# A nanobody against a Latescibacteria metallo-beta-lactamase domain protein

An aspartate stands out on this site, in a loop beside a proline and a valine, with an alanine-bearing helix nearby. The target is a metallo-beta-lactamase domain-containing protein from a Latescibacteria bacterium, possibly just one domain of it. All structures and binding changes here were computed, not measured.

Target sequence: MKHMWQQLADGLFMMQDSCLVYALRGPSGTVIVNAGTGEAAEGLEEVADGEVTVLLTHHFRDHSDGALRLAARGALIIAPYWDQEYFLDPEQHFRERQIWNSYDNRWDRFSPVRAIPVDEWAMDYESRQIAGLTWTVVPTPGVTNGACSYVVDHGGRRLAFVGEVICGHGRTGRLAPLQYNYNDLQGA

Starting nanobody: QVQLVESGGGLVQAGGSLRLSCAASGFTSRLNFTRWYRQAPGKEREWVAAIYNPYGDTYYADSVKGRFTISRDNAKNTVYLQMNSLKPEDTAVYYCNVQEYYLYRPAEDYWGQGTQVTVSA

Numbering runs sequentially along each chain rather than by an antibody scheme. Each variant was made from, and compared with, the best design so far, called the incumbent. Substitutions are always in the binder.

## 1. Positions 35 and 55

The first variant tried Arg35 to Tyr with Tyr55 to Thr, and predicted binding dropped sharply. Arg35, in CDR1, had hydrogen-bonded to the backbone of target Ala71 and Ala72. Tyr55, in CDR2, had rested against target Arg114 and bonded to the backbone of Ala115. The variant could not be placed reliably, so its contacts were unknown.

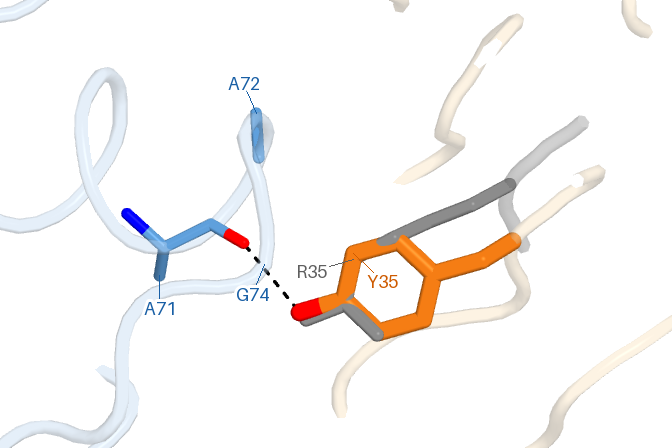
Arg35 to Tyr near target Ala71, Ala72 and Gly74, with the old side chain gray, the new one orange and target residues blue. Here and below, any dashes link polar atoms that lie close in one sampled model; some don't hold up in repeat predictions, and the text doesn't count them.

## 2. Positions 55 and 107

With Tyr55 to Lys and Ala107 to Met present, the modelled hold on the target loosened. Lys55 traded the tyrosine's contacts for a salt bridge to target Glu91, and binder Tyr52 lost its bond to the target Ala115 backbone. In CDR3, Met107 lay along target Pro117, Val118 and Asp119, where alanine had only grazed Asp119. The gains apparently did not cover the losses, and the starting design stayed.

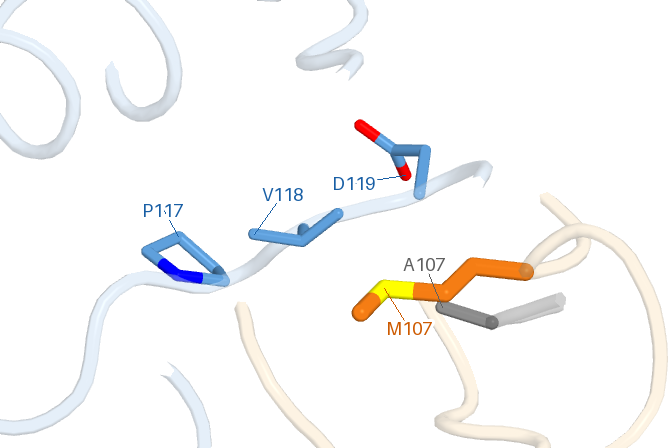
Ala107 to Met beside target Pro117, Val118 and Asp119.

## 3. Positions 106 and 107

Pro106 to Arg with Ala107 to Ser seemed to leave predicted affinity higher. Both original CDR3 residues had merely brushed target Asp119. Arg106 formed a salt bridge with target Glu51 and leaned on Leu76 and Glu120, while Ser107 hydrogen-bonded to Asp119. A cation and a hydroxyl plausibly suited this acidic patch. Both substitutions were carried forward.

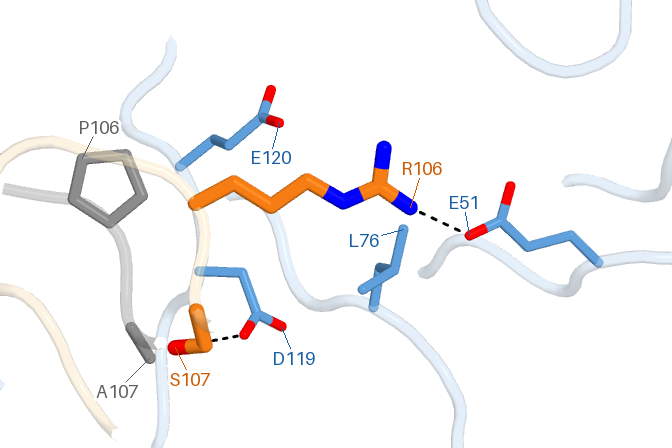
Pro106 to Arg and Ala107 to Ser among target Glu51, Leu76, Asp119 and Glu120.

## 4. Positions 52 and 59

Under Tyr52 to Arg and Tyr59 to Ile, computed binding was far worse. In CDR2, Tyr52 had covered target Leu68 and Pro117 and bonded to the Ala115 backbone, while Tyr59 lay against target Arg69 and Ala72. No dependable pose emerged, perhaps because these broad rings had helped seat the binder.

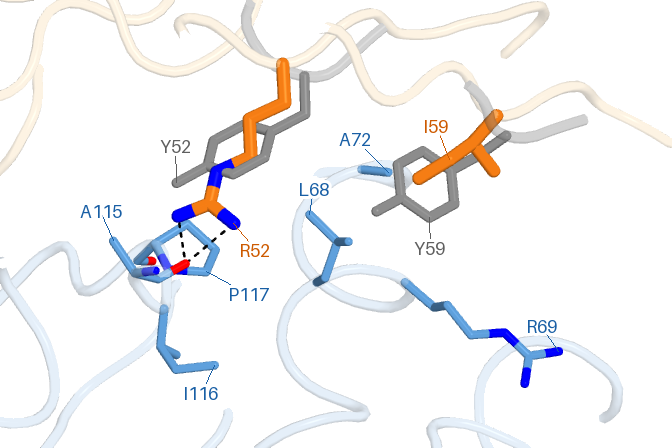
Tyr52 to Arg and Tyr59 to Ile near target Leu68, Arg69, Ala72, Ala115 and Pro117.

## 5. Positions 59 and 104

Tyr59 to Val was tried with Tyr104 to Phe, and binding fell steeply in the model. Val59 still reached target Ala72 but not Arg69, probably being too short. In CDR3, Phe104 gave up the tyrosine's faint contact with target Tyr81, Gln84 and Trp121. Binder Tyr52 also lost its backbone partner, target Ala115. Neither substitution was kept.

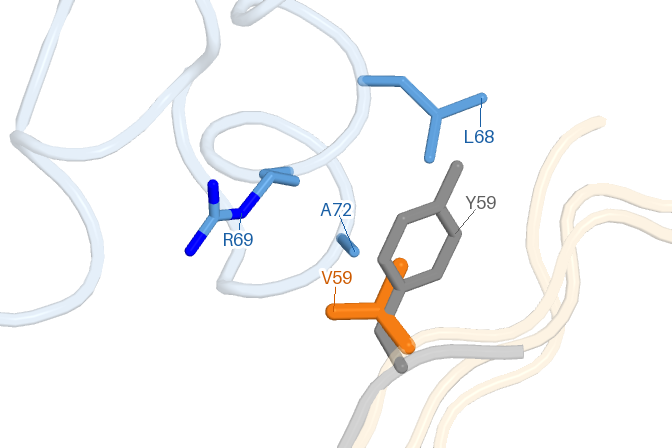
Tyr59 to Val beside target Leu68, Arg69 and Ala72.

## 6. Positions 52 and 55

Given Tyr52 to Gly and Tyr55 to Asp, the predicted grip weakened greatly. Glycine left nothing to cover target Leu68 and Pro117 or bond to Ala115. Asp55 hardly met target Arg114, against which the tyrosine had rested, and binder Arg106 lost its bridge to target Glu51. The incumbent stood.

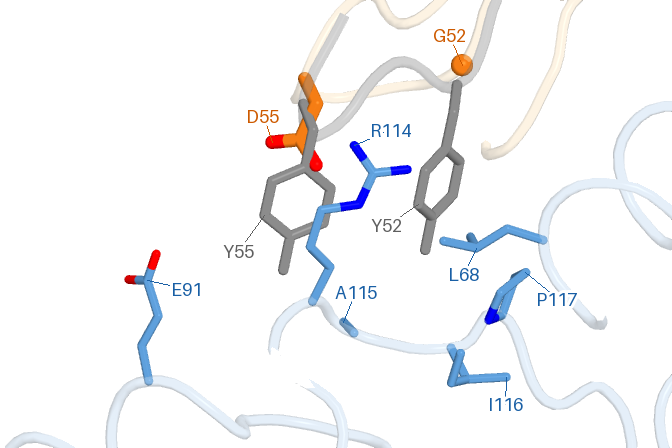
Tyr52 to Gly and Tyr55 to Asp near target Leu68, Arg114, Ala115 and Pro117.

## 7. Positions 55 and 107

Tyr55 to Asp with Ser107 to Arg appeared to raise computed affinity. With Tyr52 in place, Asp55 now formed a salt bridge to target Arg114, suggesting that the missing ring had been the previous variant's trouble. Arg107 replaced serine's hydrogen bond to target Asp119 with a salt bridge, lay against Leu76 and bonded to the backbone of Gly74 and Ala75. The pair entered the incumbent, even though the Tyr52 hydrogen bond and the Arg106 salt bridge were lost.

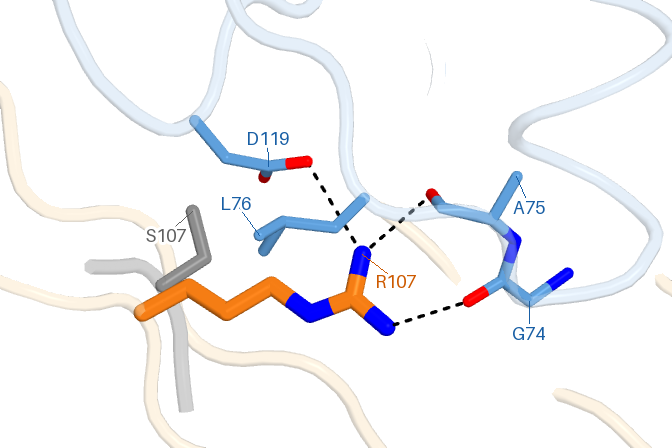
Ser107 to Arg among target Gly74, Ala75, Leu76 and Asp119.

## 8. Positions 35 and 102

Under Arg35 to Tyr and Tyr102 to His, modelled binding was much worse. Tyr35 kept the backbone bond to target Ala71 but lost the one to Ala72. Arginine, with several donors, probably served these helix-end carbonyls better than a lone hydroxyl. Position 102 in CDR3 had no lasting contact either way, but binder Gln99, Leu103 and Tyr104 lost hydrogen bonds to the target. The variant was dropped.

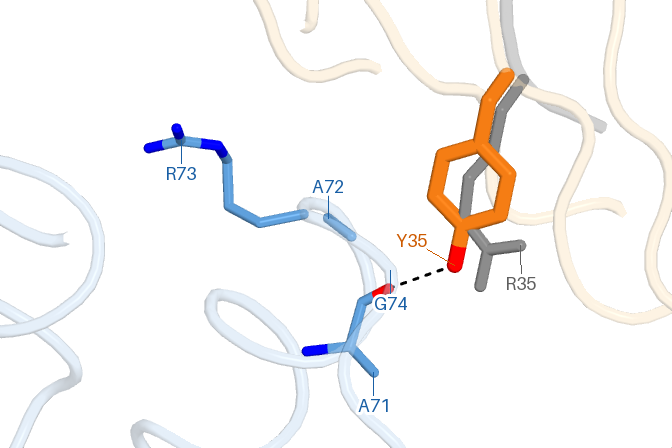
Arg35 to Tyr against target Ala71, Ala72, Arg73 and Gly74.

## 9. Positions 35 and 104

This variant tried Arg35 to Asp with Tyr104 to Leu, and predicted binding plunged. Its placement was too uncertain to read contacts. Aspartate cannot donate hydrogen bonds to carbonyls as Arg35 had, and leucine lacks the hydroxyl and ring of Tyr104, which by now bonded to target Gln84 and rested on Trp121. Either loss could have mattered.

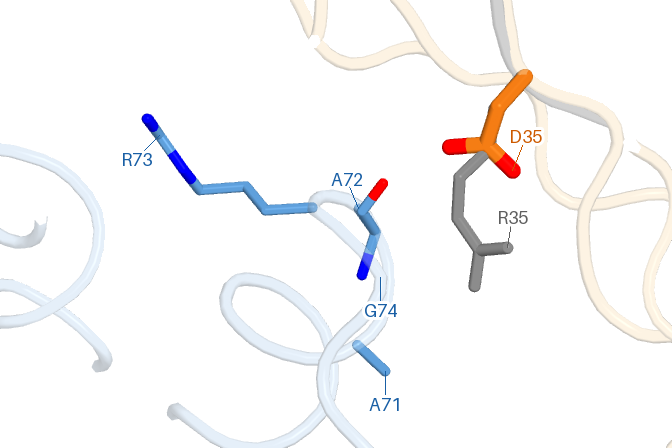
Arg35 to Asp near target Ala71, Ala72 and Gly74, with the variant laid onto the earlier design's pose.

## 10. Positions 35 and 107

With Arg35 to Glu and Arg107 to Met in place, the computed hold slackened drastically. Again the pose was unreliable. Both arginines had bonded to target backbone, and Arg107 had also paired with target Asp119, roles that neither glutamate nor methionine could be expected to fill. The incumbent kept both arginines.

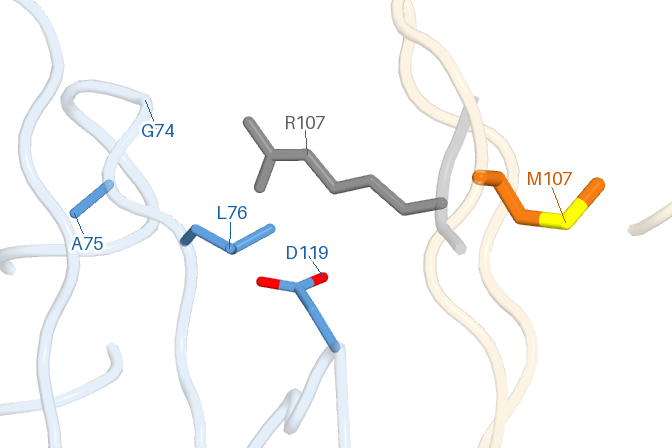
Arg107 to Met near target Gly74, Ala75, Leu76 and Asp119, with the variant laid onto the earlier design's pose.

## 11. Positions 52 and 103

Tyr52 to Leu with Leu103 to Met seemed to leave predicted affinity far lower. Leu52 only skimmed target Leu68 and missed Pro117, so hydrophobicity alone apparently could not replace the ring. In CDR3, Met103 lost leucine's contact with target Leu88 and its backbone bond to Trp121. Both were discarded.

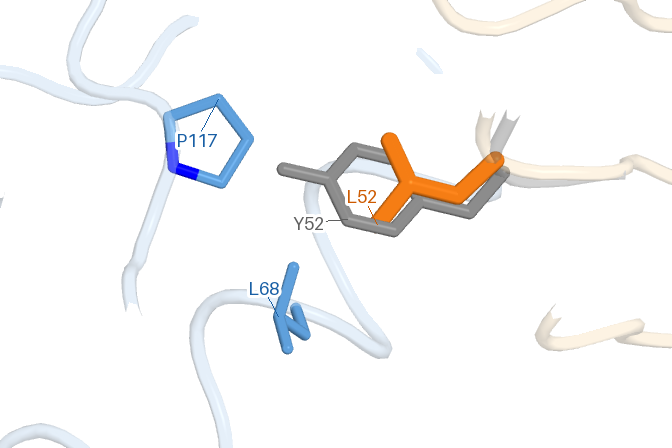
Tyr52 to Leu beside target Leu68 and Pro117.

## 12. Positions 52 and 57

Under Tyr52 to Arg and Asp57 to Ser, binding was predicted to be far worse. Arg52 made only glancing contact with target Leu68 and Ala115, a likely mismatch between a charged side chain and a nonpolar patch. Ser57, in CDR2, forfeited the aspartate's salt bridge to target Arg114. The incumbent was unchanged.

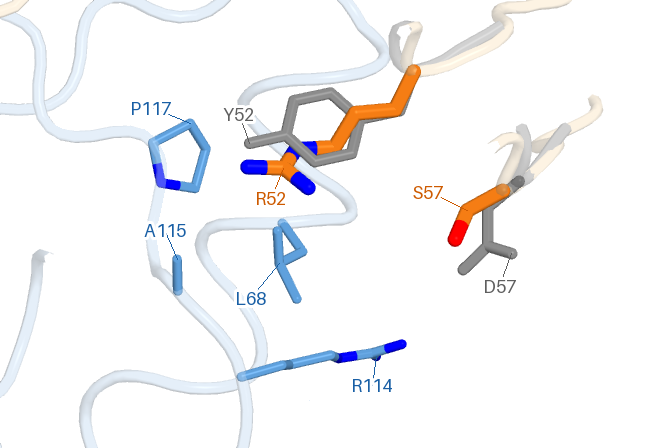
Tyr52 to Arg and Asp57 to Ser near target Leu68, Arg114, Ala115 and Pro117.

## 13. Positions 106 and 107

Arg106 to Lys was tried with Arg107 to Ser, and modelled binding dropped. Lys106 formed a salt bridge with target Glu120, which the arginine had only brushed. Ser107 held target Asp119 by a hydrogen bond but gave up Gly74, Ala75 and Leu76, and binder Leu103 and Tyr104 lost hydrogen bonds. The new bridge seemingly fell short of compensating, and neither substitution was kept.

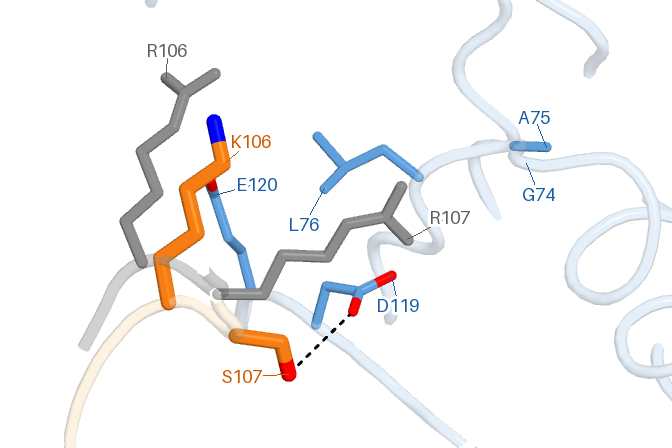
Arg106 to Lys and Arg107 to Ser among target Gly74, Ala75, Leu76, Asp119 and Glu120.

## 14. Positions 99 and 107

With Gln99 to Lys and Arg107 to Ser present, the predicted hold tightened. In CDR3, Lys99 turned glutamine's hydrogen bond to target Asp119 into a salt bridge, while Ser107 bonded to the same aspartate through both side chain and backbone. Binder Tyr52 regained its bond to target Ala115. Serine had also featured in the previous variant, so it may have worked here because Lys99 took over the charge pairing. Both were carried forward.

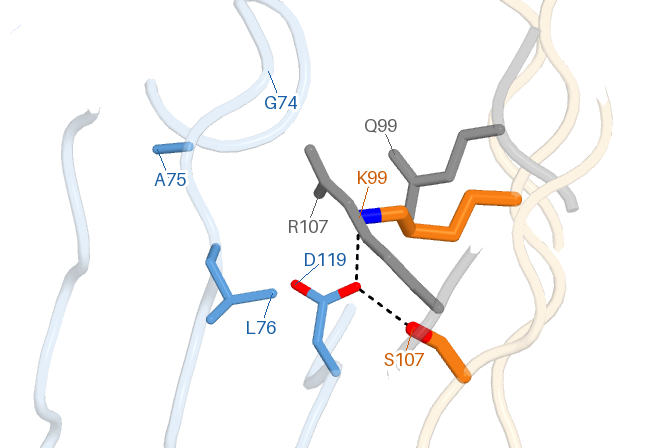
Gln99 to Lys and Arg107 to Ser near target Gly74, Ala75, Leu76 and Asp119.

## 15. Positions 103 and 107

Leu103 to Ile with Ser107 to Asp appeared to leave computed affinity much lower. Ile103 lost leucine's contacts with target Gln84, Glu85 and Leu88. Asp107 lost serine's bonds to target Asp119, plausibly through repulsion between carboxylates. The incumbent remained.

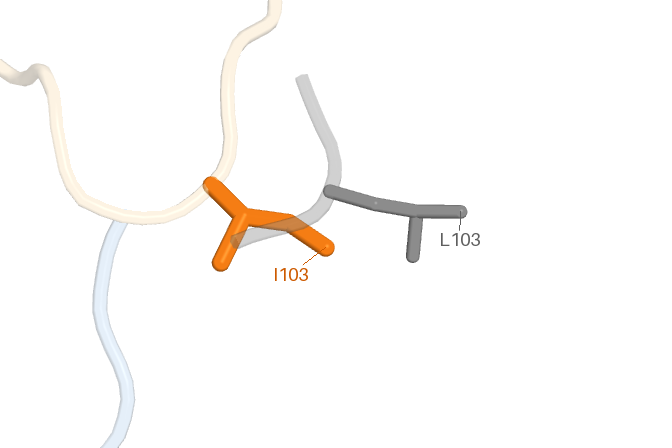
Leu103 to Ile, with the old binder laid onto the new pose and no target residue close enough to draw.

## The resulting design and the site's preferences

Variant 14 was the best overall, with a confidently modelled interface and far better predicted binding than the start. Its net substitutions were Tyr55 to Asp, Gln99 to Lys, Pro106 to Arg and Ala107 to Ser.

Final nanobody: QVQLVESGGGLVQAGGSLRLSCAASGFTSRLNFTRWYRQAPGKEREWVAAIYNPDGDTYYADSVKGRFTISRDNAKNTVYLQMNSLKPEDTAVYYCNVKEYYLYRRSEDYWGQGTQVTVSA

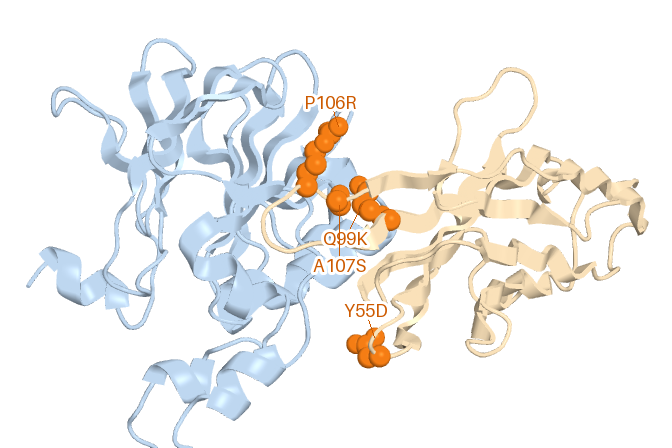
The whole final complex, with the target pale blue, the binder pale orange and side chains that differ from the start as orange spheres.

Substitutions always came in pairs, so single-position preferences are inferences. The predictions favored a hydrogen-bond-donating Arg35 at the backbone of target Ala71 and Ala72, with binder Phe33, Trp47 and Tyr59 around the same helix, and the Tyr52 ring over target Leu68 and Pro117. They favored complementary charge on either side: binder Asp55 and Asp57 at target Arg114, and a cation at target Asp119, best supplied by Lys99 with Ser107 alongside. Binder Arg106 lay against target Glu120, while Leu103 and Tyr104 covered the target helix around Gln84.

The predictions argued against replacing Arg35 or Tyr52, shrinking Tyr59, removing the acid at 57, altering Leu103 or Tyr104, and putting methionine or aspartate at 107. Every variant that did so was predicted to bind less well.